Biochemist: The target is the bacterial mRNA interferase RelE: MTYKLDFYEQALKEWRKLDQSIQVQLKQKLAERLESPRVPASKLRDSKDHYNIKLRGSGYRLVYEVQDHIVTVLVVAVGKRDKNDVYSKAGQRFLF

The starting nanobody, numbered sequentially along its chain, is: DVQLVESGGGLVQPGGSLRLSCAASGRTFSYLYMGWFRQAPGKEREFIGAINVILLIPYYALSEYGRFTISRDNSKNTLYLQMNSLRPEDTAVYYCAAARGANTDYPENLNYWGQGTLVTVSS

This is the structural model for those sequences.
């Protein structure tokens, strides 16, 4: 069963600002994750349902939440780890 | 600011095929999903399926049995519905719709609607 994809509003704004080359790389990985979104090696510390996608070389990260009850992967944050710390932003967003 | 225009409806014999199109214009970045609904006379609008405009991965109503295929050409902002093996009970007005989020199964969650295109399946 393939999960549906959704975005927090702020995460969608971040996505739209990405270069096309970064978007293409993230799309490929997202498509794979929608088939099986709970990847243990990508799970965020101290989180039940949050995972990341990392792009080697570019430093871009995407944080998502797995919502099994509605079969949805929710993108919480997208960005470089050394610009406005994507993991800190993700933590702030999924507390609500 | 987003306008959706359906085309391709018409009269078709049982067992036939038809391809519907939905051209989107205006502020097309206002939505994340596009989808198809239909409404037969005297019935409520029924969800057929939708597609995420970022990944282009479609999903369908649980009652769908594989006769319909949804696709989208992002370069043209155009959504398609390929309908095969049509039956008289497929007779309905077919609506294109767009939504900000993935919660597309119910009409009240769609932000933009087309005017509809009539499909009649009859001998």
């Amino acid at each position: 069963m393939t999960y549906k994809l959704d975005f927090y509003e702020q995460a969608l704004k971040e996505w739209r600002k990405l270069d096309q080359s970064i978007q293409v790389q993230l799309k490929q990985k997202l498509a794979e994750r929608l088939e099986s979104p709970r990847v243990p090696a990508s799970k965020l510390r101290d989180s039940k349902d949050h995972y990341n996608i990392k792009l080697r070389g570019s430093g871009y990260r995407l944080v998502y939440e797995v919502q099994d009850h509605i079969v949805t992967v929710l993108v919480v944050a997208v960005g470089k780890r050394d610009k406005n710390d994507v993991y800190s932003k993700a933590g702030q967003r999924f507390l609500f | 600011d987003v306008q959706l225009v359906e085309s391709g409806g018409g009269l078709v014999q049982p067992g036939g095929s038809l391809r519907l199109s939905c051209a989107a214009s205006g502020r097309t970045f206002s939505y994340l999903y596009m989808g198809w609904f239909r409404q037969a006379p005297g019935k409520e609008r029924e969800f057929i399926g939708a597609i995420n405009v970022i990944l282009l991965i479609p999903y369908y109503a649980l009652s769908e049995y594989g006769r319909f295929t949804i696709s989208r050409d992002n370069s043209k902002n155009t959504l398609y519905l390929q309908m095969n093996s049509l039956r008289p009970e497929d007779t309905a007005v077919y609506y294109c719709a767009a939504a900000r989020g993935a919660n597309t199964d119910y009409p009240e969650n769609l932000n933009y609607w087309g005017q509809g295109t009539l499909v009649t399946v009859s001998s």

Structural biologist: Structures and outcomes here are computed rather than measured, with each change judged by how its predicted interface scores.

Biochemist: What does Phe29Asp do in the binder's CDR1?

Structural biologist: It is expected to enhance affinity, and it is kept. The backbone hydrogen bond to target Arg16 survives, while the ring's packing against that arginine goes. A carboxylate may suit this positively charged neighbor better.

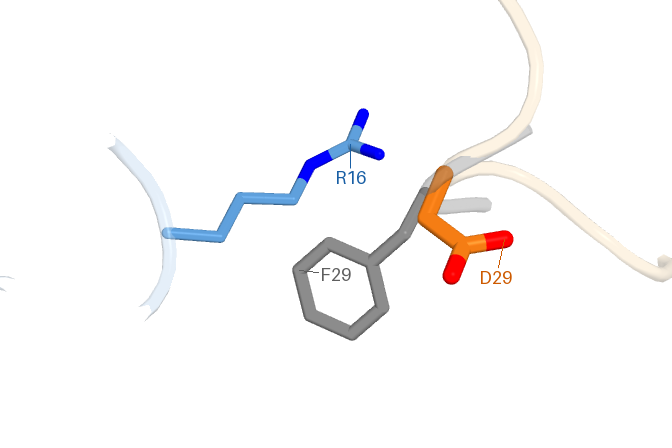
Phe29Asp beside target Arg16, with the old side chain gray, the new one orange and target residues blue. Throughout, dashed lines are the polar contacts of just the one model drawn; the text counts only contacts that most of the models share.

Biochemist: What about Leu55His, in CDR2?

Structural biologist: This mutant is far inferior by the score to the best design so far, so leucine stays. Leucine nestles among target Leu5, Lys27, Leu30 and Leu34, whereas histidine yields no reliable complex. A polar ring probably fits this greasy patch poorly.

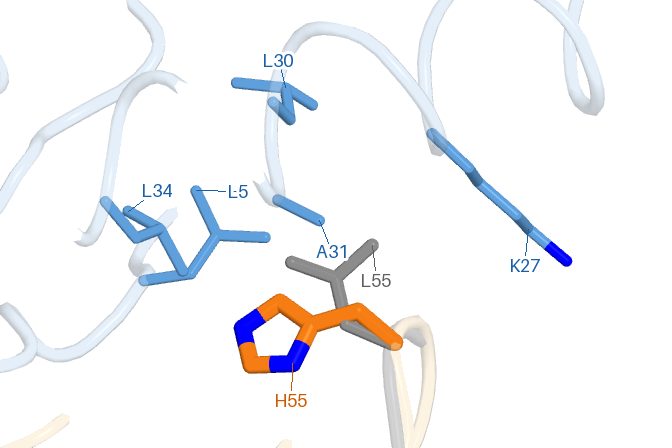
Leu55His laid onto the earlier design's pose, with target Leu5, Lys27, Leu30 and Leu34.

Biochemist: And Ala102His, in CDR3?

Structural biologist: It is expected to be a much weaker binder and is dropped. Alanine lies against target Lys4 and Asp6, and its backbone hydrogen bonds to both. With histidine the binder cannot be placed confidently, which suggests too little room for a ring.

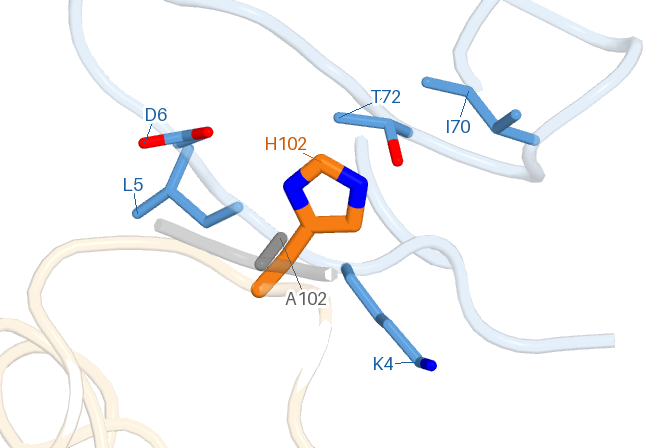
Ala102His with target Lys4, Leu5, Asp6 and Thr72.

Biochemist: How does Asn52Phe fare in CDR2?

Structural biologist: It is expected to reduce affinity sharply, so asparagine remains. Its amide hydrogen bonds to the backbone of target Leu5, in a strand. Phenylalanine adds bulk and cannot supply that bond, which may be why no convincing binding mode emerges.

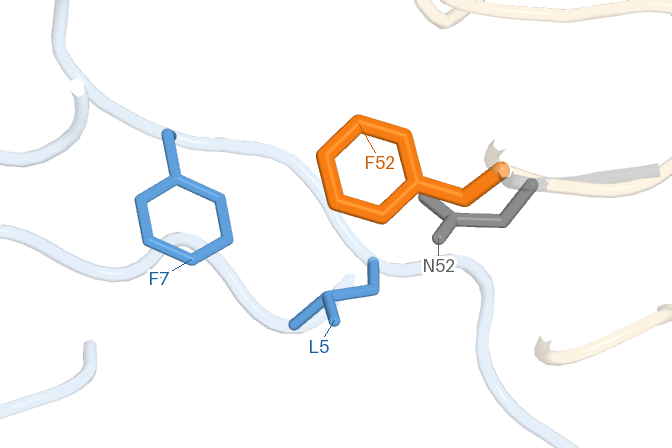
Asn52Phe with target Leu5 and Phe7.

Biochemist: What comes of Thr104Ile, in CDR3?

Structural biologist: It is superior by the score and joins Asp29 in the best design so far. Neither residue touches the target consistently here, but binder Arg100 gains a salt bridge to target Asp6 and a hydrogen bond to the backbone of target Phe7. The benefit may come indirectly, through the loop's shape.

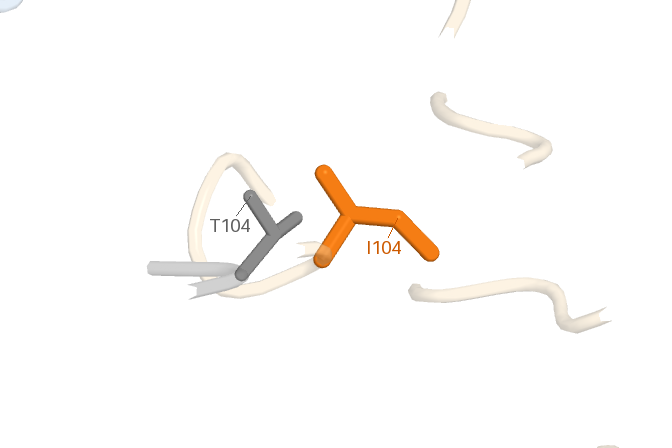
Thr104Ile, with no target residue close enough to draw.

Biochemist: And Ile54Leu, in CDR2?

Structural biologist: The mutant is expected to be a weaker binder and is set aside. Leucine reaches target Phe7 and Lys27 as well as Trp15, which isoleucine already touches. However, binder Arg100 loses both new bonds, and binder Leu32 leaves target Leu12. Those losses plausibly outweigh the extra packing.

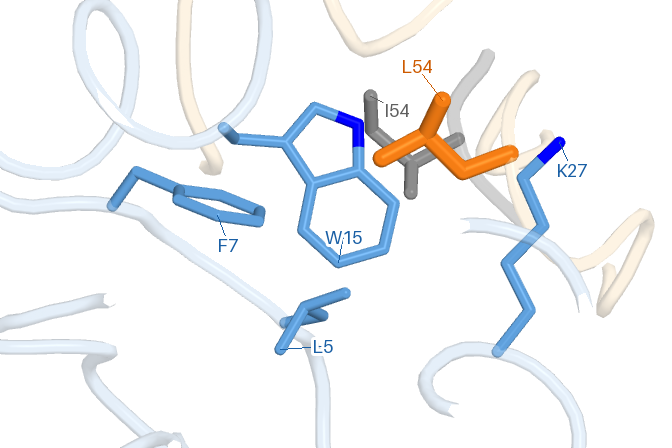
Ile54Leu with target Leu5, Phe7, Trp15 and Lys27.

Biochemist: What happens with Tyr106Arg, in CDR3?

Structural biologist: A stronger binder is expected, and the change carries forward. Neither side chain has a stable target contact, but binder Tyr59 now meets target Thr2 and Tyr3 and hydrogen bonds to the latter's backbone. Meanwhile, binder Leu32 leaves target Phe7, and target Lys4 loses its hydrogen bond to binder Ala102 and salt bridge to binder Asp105. The contacts don't reveal how arginine causes this shift.

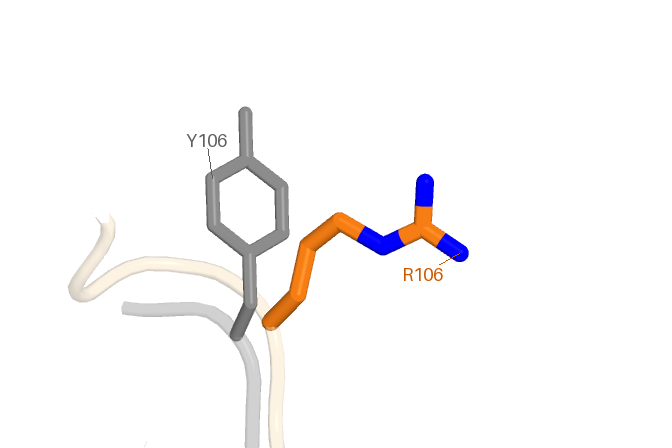
Tyr106Arg, with no target residue near enough to show.

Biochemist: How about Ala102Ser?

Structural biologist: By the score it is far inferior, and it is discarded. Serine keeps the backbone hydrogen bond to target Asp6 and adds one from its hydroxyl, but stops packing against that residue. Binder Tyr59 also loses its hold on target Thr2 and Tyr3. Nonpolar packing seems more valuable here than another hydrogen bond.

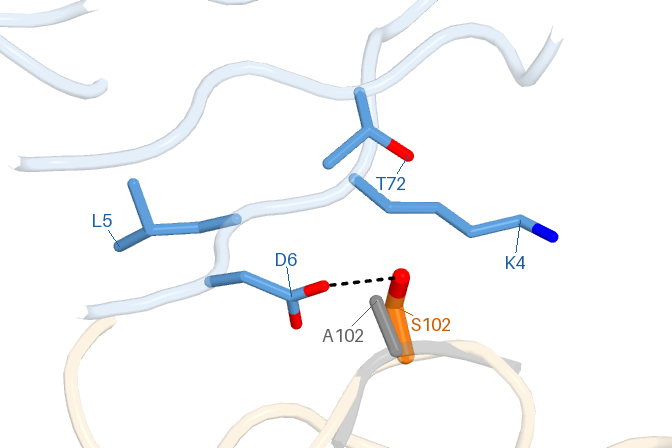
Ala102Ser with target Lys4, Leu5, Asp6 and Thr72.

Biochemist: What does Ile54Leu do now that the binder carries Arg106?

Structural biologist: It is again expected to reduce affinity, so isoleucine stays. This time isoleucine touches target Phe7, Trp15 and Lys27, and leucine gives up Trp15. Binder Leu32 and Arg100 suffer the same losses as before, suggesting that moving the side chain's branch point disturbs the wider fit.

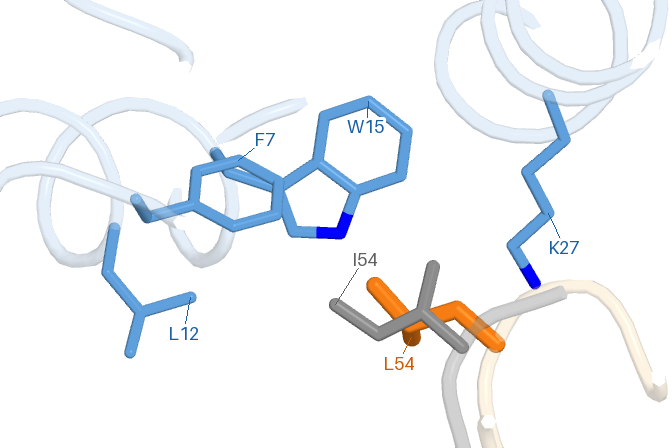
Ile54Leu with target Phe7, Leu12, Trp15 and Lys27.

Biochemist: And the reversal, Asp29Phe?

Structural biologist: That is expected to be a much weaker binder, so aspartate is retained. The ring rests on target Arg16 again, but without the backbone hydrogen bond, and binder Arg100 lets go of target Asp6 and Phe7. Both directions of this swap favor aspartate.

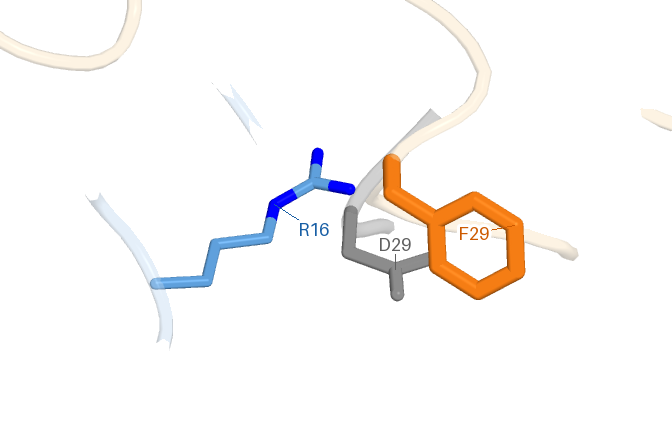
Asp29Phe beside target Arg16.

Biochemist: What is the effect of Tyr33Gln, in CDR1?

Structural biologist: A large reduction in affinity is expected, and the change is dropped. Glutamine preserves the hydrogen bond to the backbone of target Leu5 but loses tyrosine's packing there. Binder Leu32, Asn52 and Ile57 gain contacts, while binder Tyr59 detaches from target Thr2 and Tyr3. The ring apparently matters beyond the bond it presents.

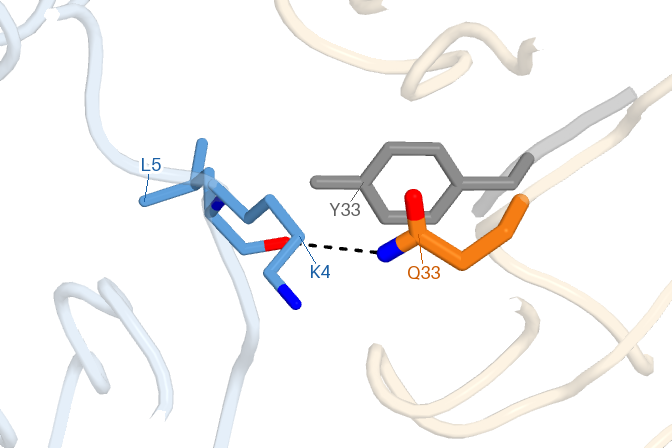
Tyr33Gln with target Lys4 and Leu5.

Biochemist: How does Ile54Phe compare?

Structural biologist: It is far inferior by the score and is not kept. Isoleucine fits against target Phe7, Trp15 and Lys27, while phenylalanine leaves the binder's placement uncertain. The ring may be too bulky for this site.

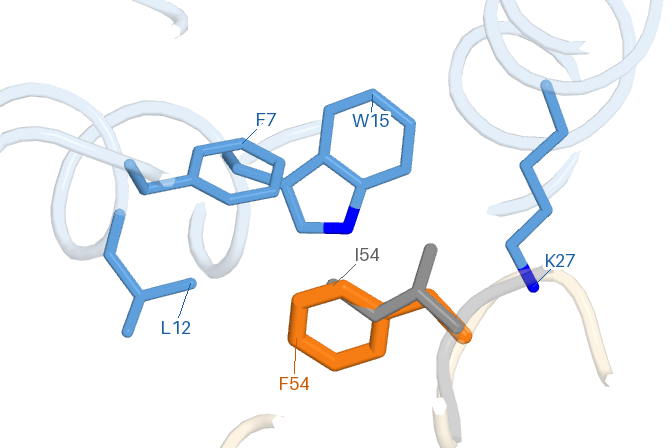
Ile54Phe with target Phe7, Leu12, Trp15 and Lys27.

Biochemist: What about Gly101Arg, in CDR3?

Structural biologist: It is expected to reduce affinity greatly, so glycine remains. Glycine only grazes target Asp6, whereas arginine lies against it and forms a salt bridge, and binder Leu32 reaches it too. But binder Arg100 loses its bonds to target Asp6 and Phe7. The new arginine seems to displace a better placed neighbor.

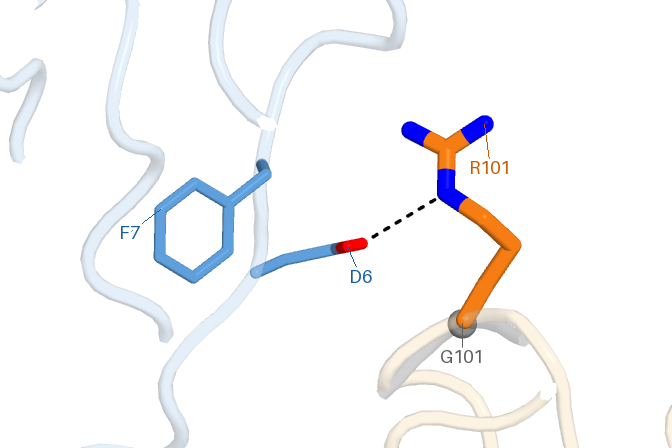
Gly101Arg with target Asp6 and Phe7.

Biochemist: And Ala102Val?

Structural biologist: This mutant is expected to be a stronger binder and becomes the best design so far. Valine still sits against target Lys4 and Asp6, though without the backbone hydrogen bond to Asp6. Binder Ile57 gains target Ala31, while binder Ile54 loses target Phe7 and Lys27. Taken with histidine and serine, this suggests a preference for a compact, nonpolar side chain.

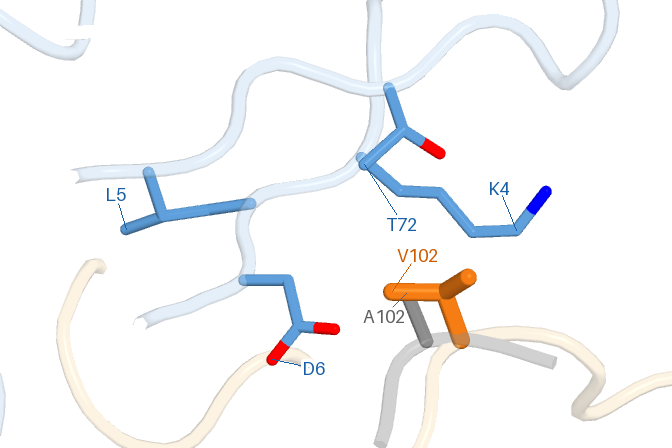
Ala102Val with target Lys4, Leu5, Asp6 and Thr72.

Biochemist: What does Tyr59Phe do in CDR2?

Structural biologist: It is far inferior by the score, so tyrosine stays. Removing the hydroxyl eliminates the hydrogen bond to the backbone of target Tyr3, and the ring keeps target Lys4 but leaves Thr2 and Tyr3. Among other shifts, binder Leu55 loses target Leu30 and binder Ile104 loses target Lys4. The hydroxyl probably anchors this edge of the interface.

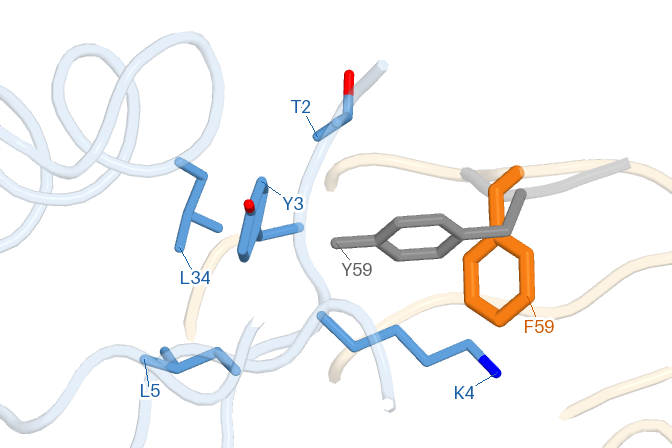
Tyr59Phe with target Thr2, Tyr3 and Lys4.

Biochemist: How does Ile54Phe fare with Val102 in the binder?

Structural biologist: Once more a much weaker binder is expected, and isoleucine is retained. The ring keeps target Trp15 and trades Leu5 for Phe7 and Leu12. Some contacts appear elsewhere, but binder Leu55 slips off target Leu30. The extra bulk may unsettle neighboring packing, though the contacts alone don't explain so large a drop.

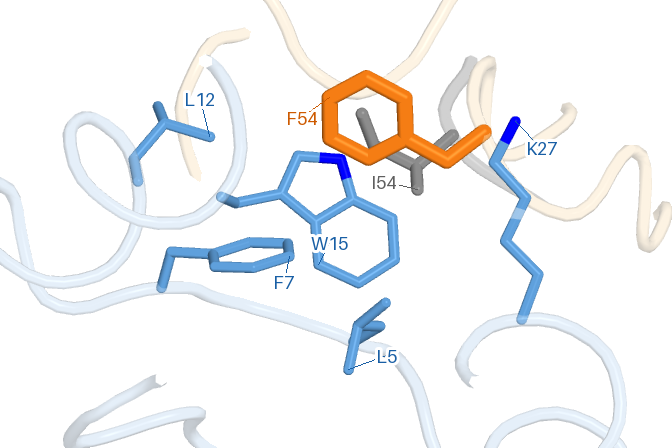
Ile54Phe with target Leu5, Phe7, Leu12 and Trp15.

Biochemist: And Tyr33Arg?

Structural biologist: It is expected to reduce affinity severely and is rejected. Tyrosine hydrogen bonds to the backbone of target Leu5, while arginine gives no trustworthy arrangement of the complex. A flexible, positive side chain near target Lys4 is plausibly a poor substitute for the ring.

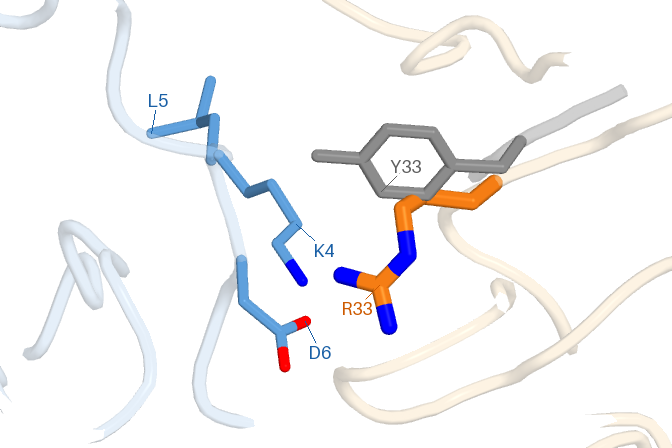
Tyr33Arg with target Lys4, Leu5 and Asp6.

Biochemist: Which design is best overall?

Structural biologist: Phe29Asp + Ala102Val + Thr104Ile + Tyr106Arg, which has a confidently predicted interface and is expected to be a far stronger binder than the start. Its sequence is: DVQLVESGGGLVQPGGSLRLSCAASGRTDSYLYMGWFRQAPGKEREFIGAINVILLIPYYALSEYGRFTISRDNSKNTLYLQMNSLRPEDTAVYYCAAARGVNIDRPENLNYWGQGTLVTVSS

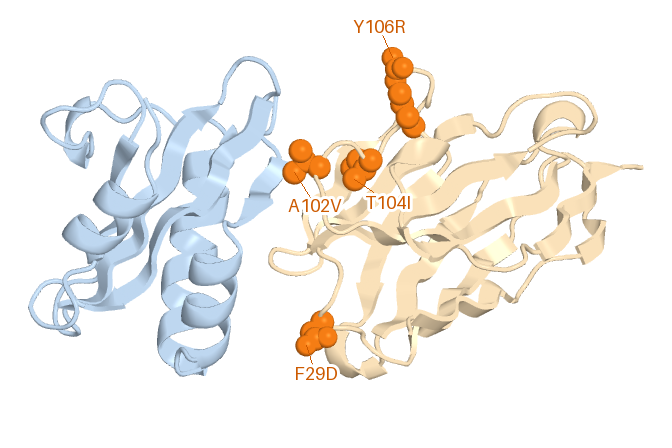
The whole final complex, with the target pale blue, the binder pale orange and side chains that differ from the start as orange spheres.

Biochemist: So what does this target want from a binder?

Structural biologist: The predictions favor hydrogen bonds to the target's backbone along and beside its first strand: binder Tyr59 to target Tyr3, binder Tyr33 to target Leu5, and binder Arg100 to target Phe7. That arginine also forms salt bridges with target Asp6 and Glu9.

They also favor closely fitted aliphatic packing: binder Ile54 against target Leu5 and Trp15, binder Leu55 in the patch around target Leu30 and Leu34, and binder Val102 over target Lys4 and Asp6. On the binder's periphery, they prefer Asp29 near target Arg16, along with Ile104 and Arg106, whose benefits may be largely indirect.

They disfavor rings at binder positions 52, 54 and 102, polar replacements at 55 and 102, and loss of either anchoring tyrosine. They also argue against adding a contact at the expense of the bonds made by binder Arg100 or Tyr59.